Shaping a Minibinder Against a WYL Domain-Containing Protein

The target is a WYL domain-containing protein, or possibly one domain of it, with this sequence: MYQKFVQAINQKKLVLLKFDSYEKGVISRTCVPFDFGPSRKYKDGQDRYHFYDLDSPSSNHNLSILPSQIIDIKILDKSFEPKNYVTWNPIRWFLKRDWGAYS

The binder is a helical miniprotein of 83 residues that starts as: LEELRETYERLAAKKEKGENYEKDVEVVALLIEELAGNPALAPQLRRLQELIDKMWESDENEQDPAVLGRVIEAMRAVIRAAQ

Structure prediction before any mutation:
């Protein structure tokens, strides 16, 4: 799971994320893989997988998922451009990557 | 401080355009931590942190333009206090 996630980040590939949503049960979402580490929003210090959810039905696209919630991560044959999704600055990734100006 | 000013301008533009600002708010939380060493900014930083905490209390608050507007006003207060 972790190695697939890191591979998708390095290859700039979208992923199909299958996870146990607290509110919706088991669902699948097409995502941009962002990072793995603690969240500033959830103040428990636990490491989470962070995604941009392309399939979100709301204006909230940021998914921060505990490892225990993830059922599967499938790397898709579709690439993404980081510039289309990394729209904030400064950038503070926990996982190193070579995304050029968006590293 | 320059990073806070840049983030302020970006949040104001995203609010106007209805664009996603979730990560920008996380940046504000990061910058509060970096600015915390300046006691002259403490009241303004405390207010800004309180508003972000309220924003993150619920999905409804995260999507509420009035809550975002108050965050943006509090950011401006920090910037003015630093001049």
């Amino acid at each position: 799971m972790y190695q697939k996630f890191v591979q998708a980040i390095n290859q700039k590939k979208l992923v199909l994320l299958k996870f146990d949503s607290y509110e919706k049960g088991v669902i699948s979402r097409t995502c941009v893989p962002f990072d793995f580490g603690p969240s500033r929003k959830y103040k428990d210090g636990q490491d989470r997988y962070h995604f941009y959810d392309l399939d979100s039905p709301s204006s909230n696209h940021n998914l921060s998922i505990l490892p225990s919630q993830i059922i599967d991560i499938k790397i898709l044959d579709k690439s993404f451009e980081p510039k289309n999704y990394v729209t904030w600055n400064p950038i503070r990734w926990f996982l190193k990557r070579d995304w050029g100006a968006y590293s | 401080l320059e990073e806070l000013r840049e983030t302020y301008e970006r949040l104001a533009a995203k609010k106007e355009k209805g664009e996603n600002y979730e990560k920008d708010v996380e940046v504000v939380a990061l910058l509060i931590e970096e600015l915390a060493g300046n006691p002259a900014l403490a009241p303004q930083l405390r207010r800004l942190q309180e508003l972000i905490d309220k924003m993150w209390e619920s999905d409804e608050n995260e999507q509420d333009p009035a809550v975002l507007g108050r965050v943006i006003e509090a950011m401006r207060a920090v910037i003015r206090a630093a001049q």

The site on the target consists mostly of loops, one carrying Ser39, Arg40, Lys41 and Lys43, another Ser59 to His61, and a third Thr87 to Arg92. Phe34, Tyr52 and Asn62 lie on strands. All structures and changes in binding described here come from computation, with none measured. Edits always refer to the binder, and each mutant is made from, and compared with, the best design so far.

With E3P+E22Q+K23Y+Q63M, computed binding goes down. In the binder's second helix, Gln22 lacks the hydrogen bonds that Glu22 makes to the backbone of target His61 and Asn62, while Tyr23 adds contact with Asn62. Pro3 loses touch with target Pro90, and Met63 gives up Asn60. The lost hydrogen bonds may matter, but the edits cannot be separated.

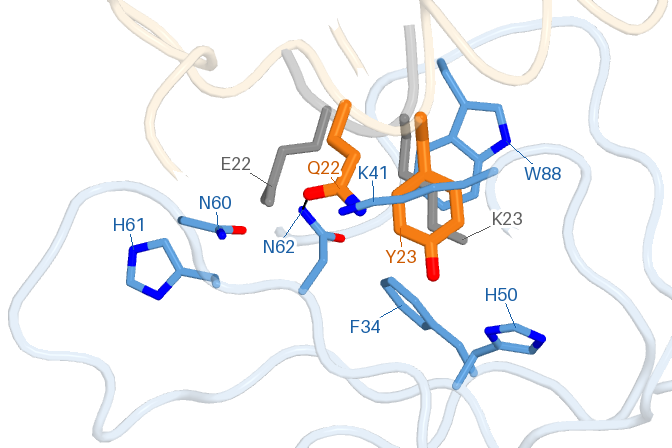
E22Q and K23Y near target Phe34, Asn62 and Trp88, with old side chains in gray, new ones in orange and target residues in blue. These views use one predicted model apiece and draw its polar contacts as dashes; the description keeps to bonds found in a majority of the models.

E6A+K23Q+E26Q+E62M is predicted to be advantageous and becomes the best design so far. Gln23 leaves target Phe34, stays against Trp88 and hydrogen-bonds to Asn62, while position 26 switches its hydrogen bond from Asn62 to Ser39. Met62 gives up a salt bridge to target Lys41, and Ala6 makes no lasting contact. Neutral amides may suit this polar patch, though no single edit can be credited.

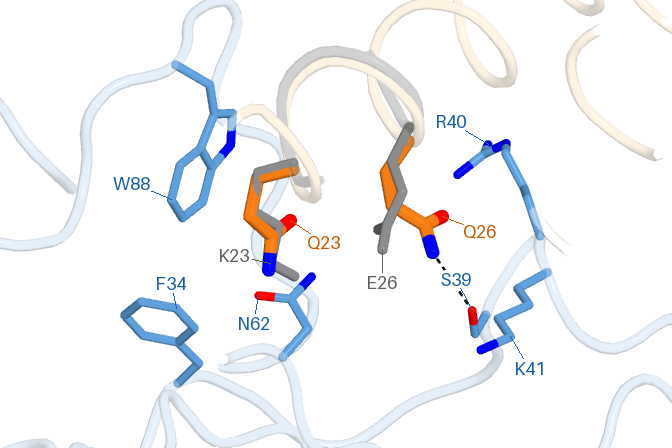
K23Q and E26Q near target Ser39, Asn62 and Trp88.

Q63A outperforms in silico and is carried forward. In the fourth helix, Gln63 rests against target Asn60, whereas alanine only grazes Ser59 and Asn60. Less contact is favored here, perhaps because a short side chain lets the helix settle beside the loop.

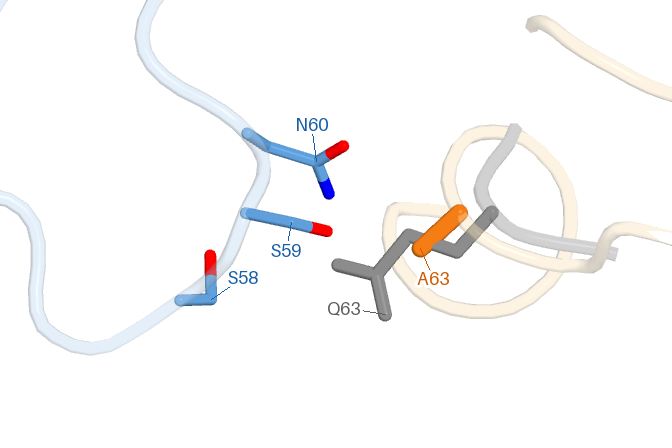
Q63A beside target Ser58, Ser59 and Asn60.

Predicted binding is weaker for Q26E+L30E+D59P+A63Q. Glu26 and Pro59 preserve the existing hydrogen bonds, and Glu30 even gains a salt bridge to target Arg92. However, Gln63 returns to Asn60, undoing the previous gain, and position 30 loses its hydrophobic character. Either could outweigh the new charge pair.

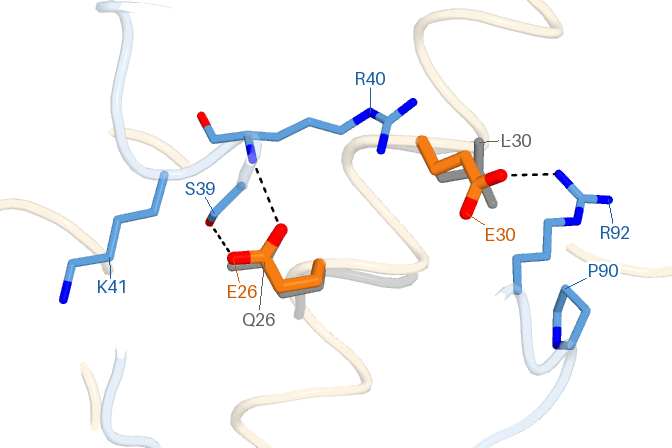
Q26E and L30E near target Ser39, Arg40 and Arg92.

L30I underperforms in silico. Both side chains lie against target Arg40, so the contacts do not explain the result. Isoleucine branches close to the backbone and may fit the second helix less comfortably.

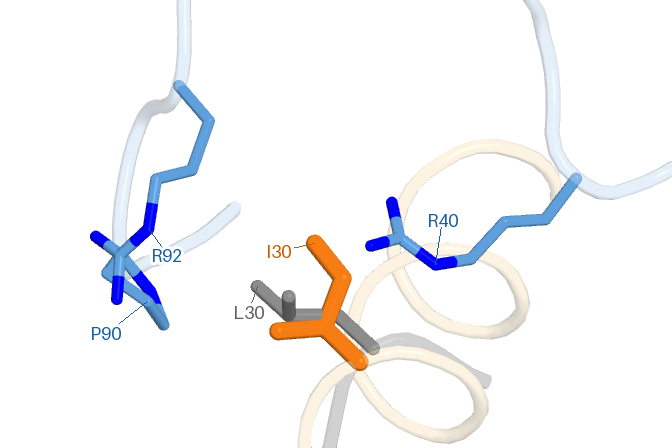
L30I among target Arg40, Pro90 and Arg92.

Q23E is predicted to be severely damaging. Glutamate stays against target Trp88 and hydrogen-bonds to Asn62, though it no longer nestles against that asparagine. Since the shape hardly changes, the likely cost is a negative charge partly buried beside an aromatic ring.

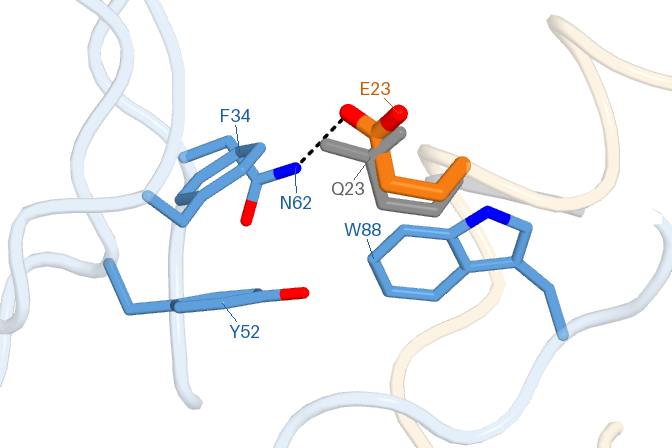
Q23E near target Phe34, Tyr52, Asn62 and Trp88.

Y8R+L30M is more likely to bind, by the model, and both edits are kept. Where Leu30 touches target Arg40, Met30 also reaches Pro90 and Arg92. A long, flexible, nonpolar chain is well suited to a proline ring and the hydrocarbon stems of arginines. Position 8 has no lasting target contact before or after, so methionine is the likelier cause, although it is not tested alone.

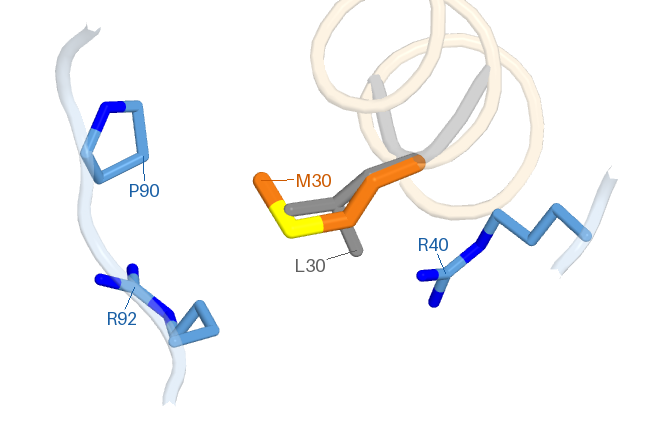
L30M among target Arg40, Pro90 and Arg92.

With E22R, computed binding goes down sharply. Glu22 lies along target Asn60, His61 and Asn62 and hydrogen-bonds to the backbone of the latter two, whereas the mutant cannot be placed reliably. Arginine is longer and cannot accept hydrogen bonds from backbone amides, which suggests that the carboxylate is an anchor.

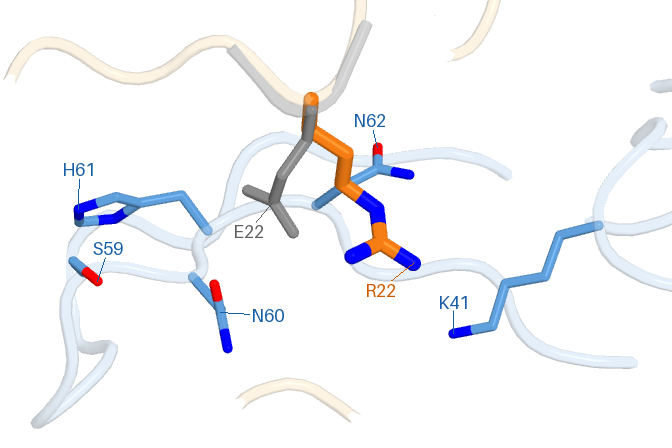
E22R, laid onto the earlier design's pose, beside target Asn60, His61 and Asn62.

Predicted binding is much weaker for R10Q+W56E. In the first helix, Arg10 lies against target Trp88 and Asn89 and bonds to the Asn89 backbone, but glutamine bonds to the Thr87 backbone instead. In the third, Trp56 covers target Arg40 and Lys41, while glutamate only brushes Lys41. Neighboring contacts with target Ser39 and Arg40 also disappear, suggesting that complementary charge cannot replace these large surfaces.

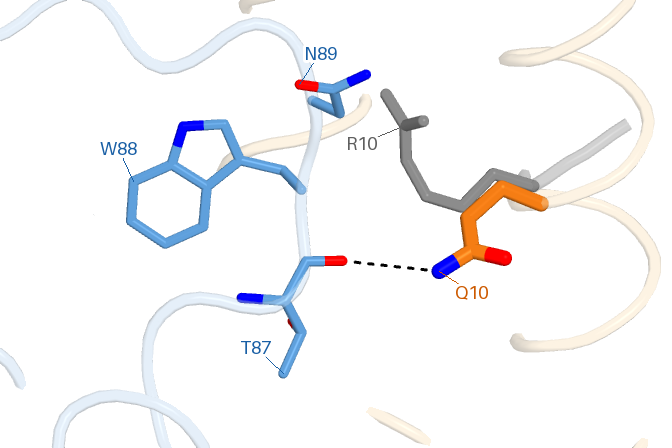
R10Q near target Thr87, Trp88 and Asn89.

D24N+M30S underperforms by a wide margin in silico. Asn24 gains a hydrogen bond to the backbone of target Thr87 and closer contact with Trp88, but binder Arg10 loses that tryptophan. Ser30 retains only target Arg40, and probably leaves a gap beside Pro90 and Arg92.

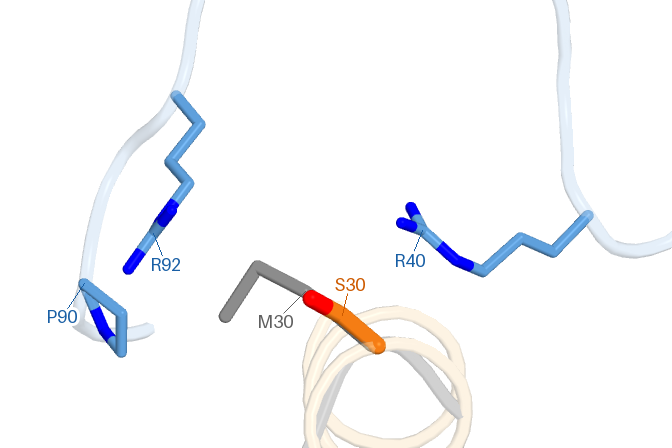
M30S among target Arg40, Pro90 and Arg92.

R10N+K14Q+V27I+M30I is far less likely to bind, by the model. Asn10 loses target Trp88, Gln14 loses the bond to the Thr87 backbone, and Ile30 loses Pro90, while Ile27 shifts from Asn89 toward Pro90 and Arg92. New contacts form elsewhere, but the unedited binder Glu22 loses its backbone hydrogen bonds, so the binder may have slipped off that anchor.

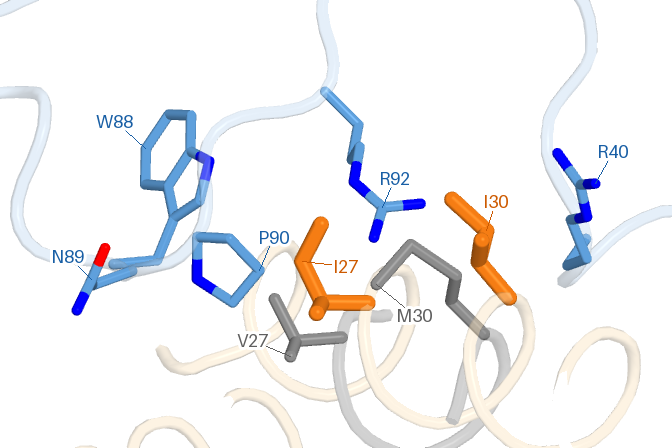
V27I and M30I near target Arg40, Trp88, Pro90 and Arg92.

E33D is predicted to be tolerated, with no clear gain, and is not kept. Aspartate, in the second helix, lies less closely against target Arg40 but preserves the salt bridge. Charge seems to matter more than length here.

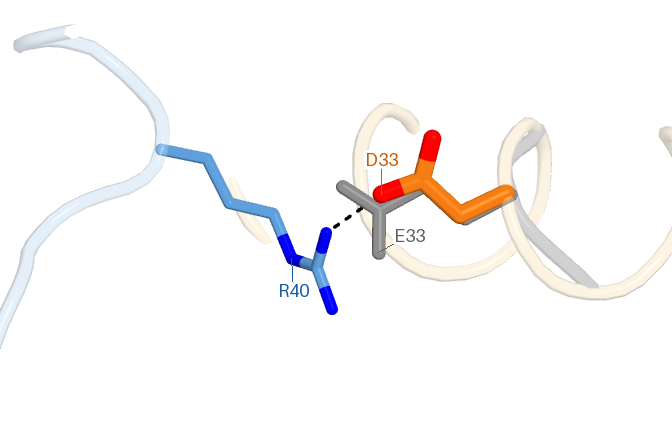
E33D beside target Arg40.

E33D+R70E leaves computed binding about level and is also set aside. The salt bridge to target Arg40 again survives, and position 70, in the fifth helix, has no lasting target contact with either charge.

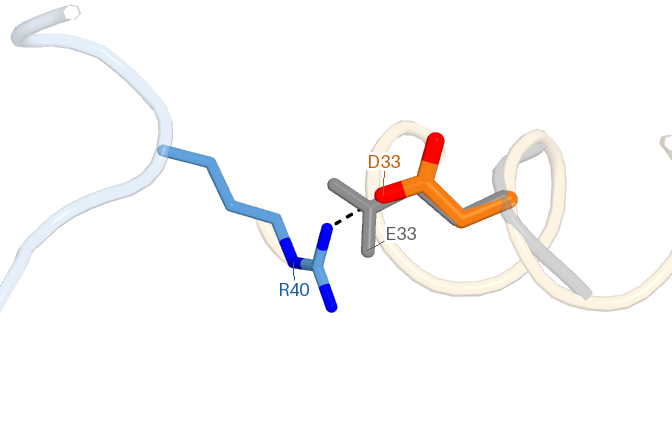
E33D, from the paired edit, beside target Arg40.

V67I performs much the same in silico, so valine stays. Neither side chain at this fifth-helix position engages the target, which probably explains the indifference.

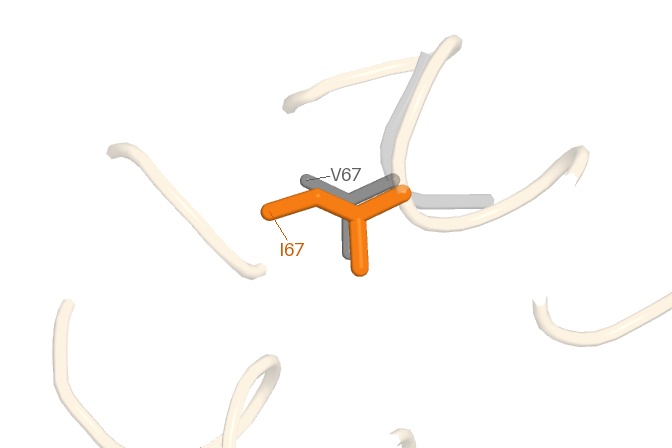
V67I, with no target residue close enough to be drawn.

N20S+D24Y is predicted to be highly damaging. Asn20, in a binder loop, hydrogen-bonds to the backbone of target Ser59, and Asp24 just skims Thr87 and Trp88. The mutant has no dependable bound arrangement, so one can only suppose that serine falls short or tyrosine crowds the target.

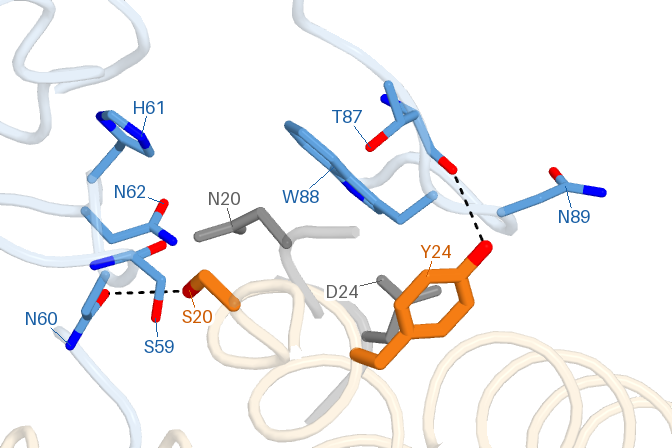
N20S and D24Y near target Ser59, Thr87 and Trp88.

For A29K, predicted binding is much weaker. Lysine touches target Arg40 as alanine does, but binder Glu33 no longer lies snugly against that arginine. A long, positive side chain probably both crowds and repels it.

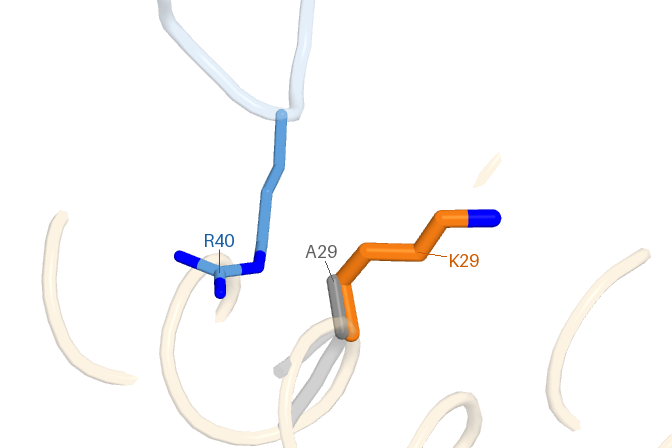
A29K beside target Arg40.

Computed binding goes down steeply with E22D+M30E+W56F+M62Y, and the model finds no convincing placement. The edits shorten the Glu22 anchor, put a charge beside target Pro90, shrink the ring against Arg40 and Lys41, and add bulk at Asn60. Their separate costs are unknown.

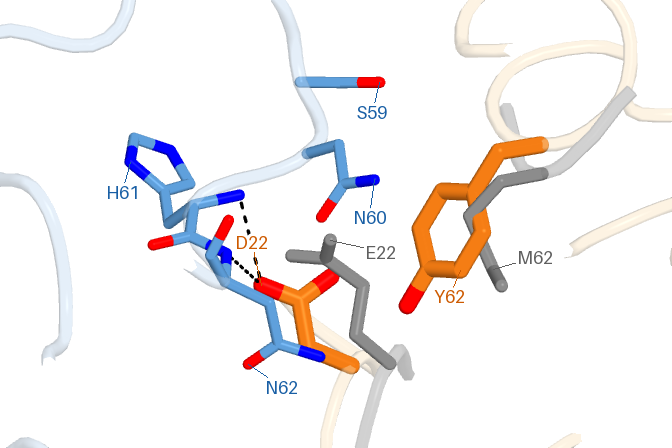
E22D and M62Y near target Ser59, Asn60, His61 and Asn62.

R10A+E22W+A29F+D59Y is much less likely to bind, by the model, and its position on the target is uncertain. It removes the arginine beside target Trp88 and the anchoring carboxylate, and introduces rings where binder Ala29 meets Arg40 and the backbone of binder Asp59 bonds to Asn60. Lost contacts and crowding may both contribute.

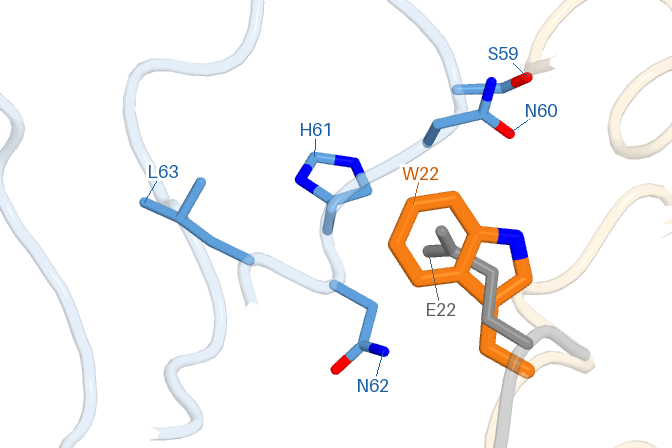
E22W, laid onto the earlier design's pose, beside target Asn60, His61 and Asn62.

The best design overall carries E6A+Y8R+K23Q+E26Q+L30M+E62M+Q63A. It is predicted to bind far more strongly than the start, through a confidently modelled interface, and its sequence is: LEELRATRERLAAKKEKGENYEQDVQVVAMLIEELAGNPALAPQLRRLQELIDKMWESDENMADPAVLGRVIEAMRAVIRAAQ

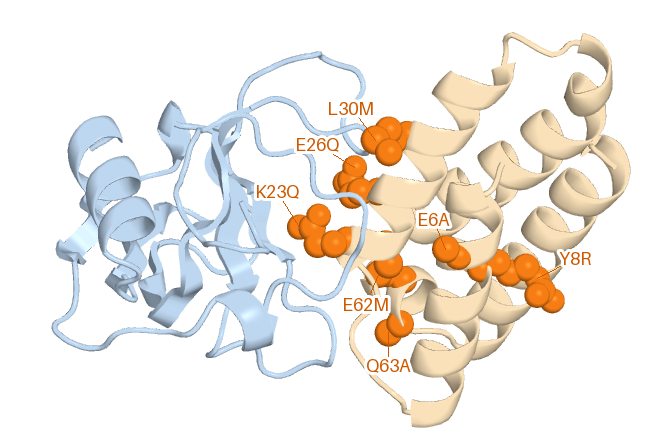
The final complex, with the target in pale blue, the binder in pale orange and side chains that differ from the start as orange spheres.

Against this target, the predictions favor glutamate at binder position 22 to grip the backbone of target His61 and Asn62, and neutral glutamine at 23 beside Trp88. Around target Arg40, they favor a small residue at binder position 29, flexible methionine at 30 reaching to Pro90 and Arg92, and either acidic residue at 33. Alanine is preferred at 63, beside target Asn60. Binder Arg10, Lys14, Asn20, Gln26 and Trp56 also carry the interface and appear worth keeping, although they are changed only in combinations. The predictions argue against arginine at 22, negative charge at 23, lysine at 29, and branching near the backbone or short or charged side chains at 30, even when a design gains a new hydrogen bond or salt bridge.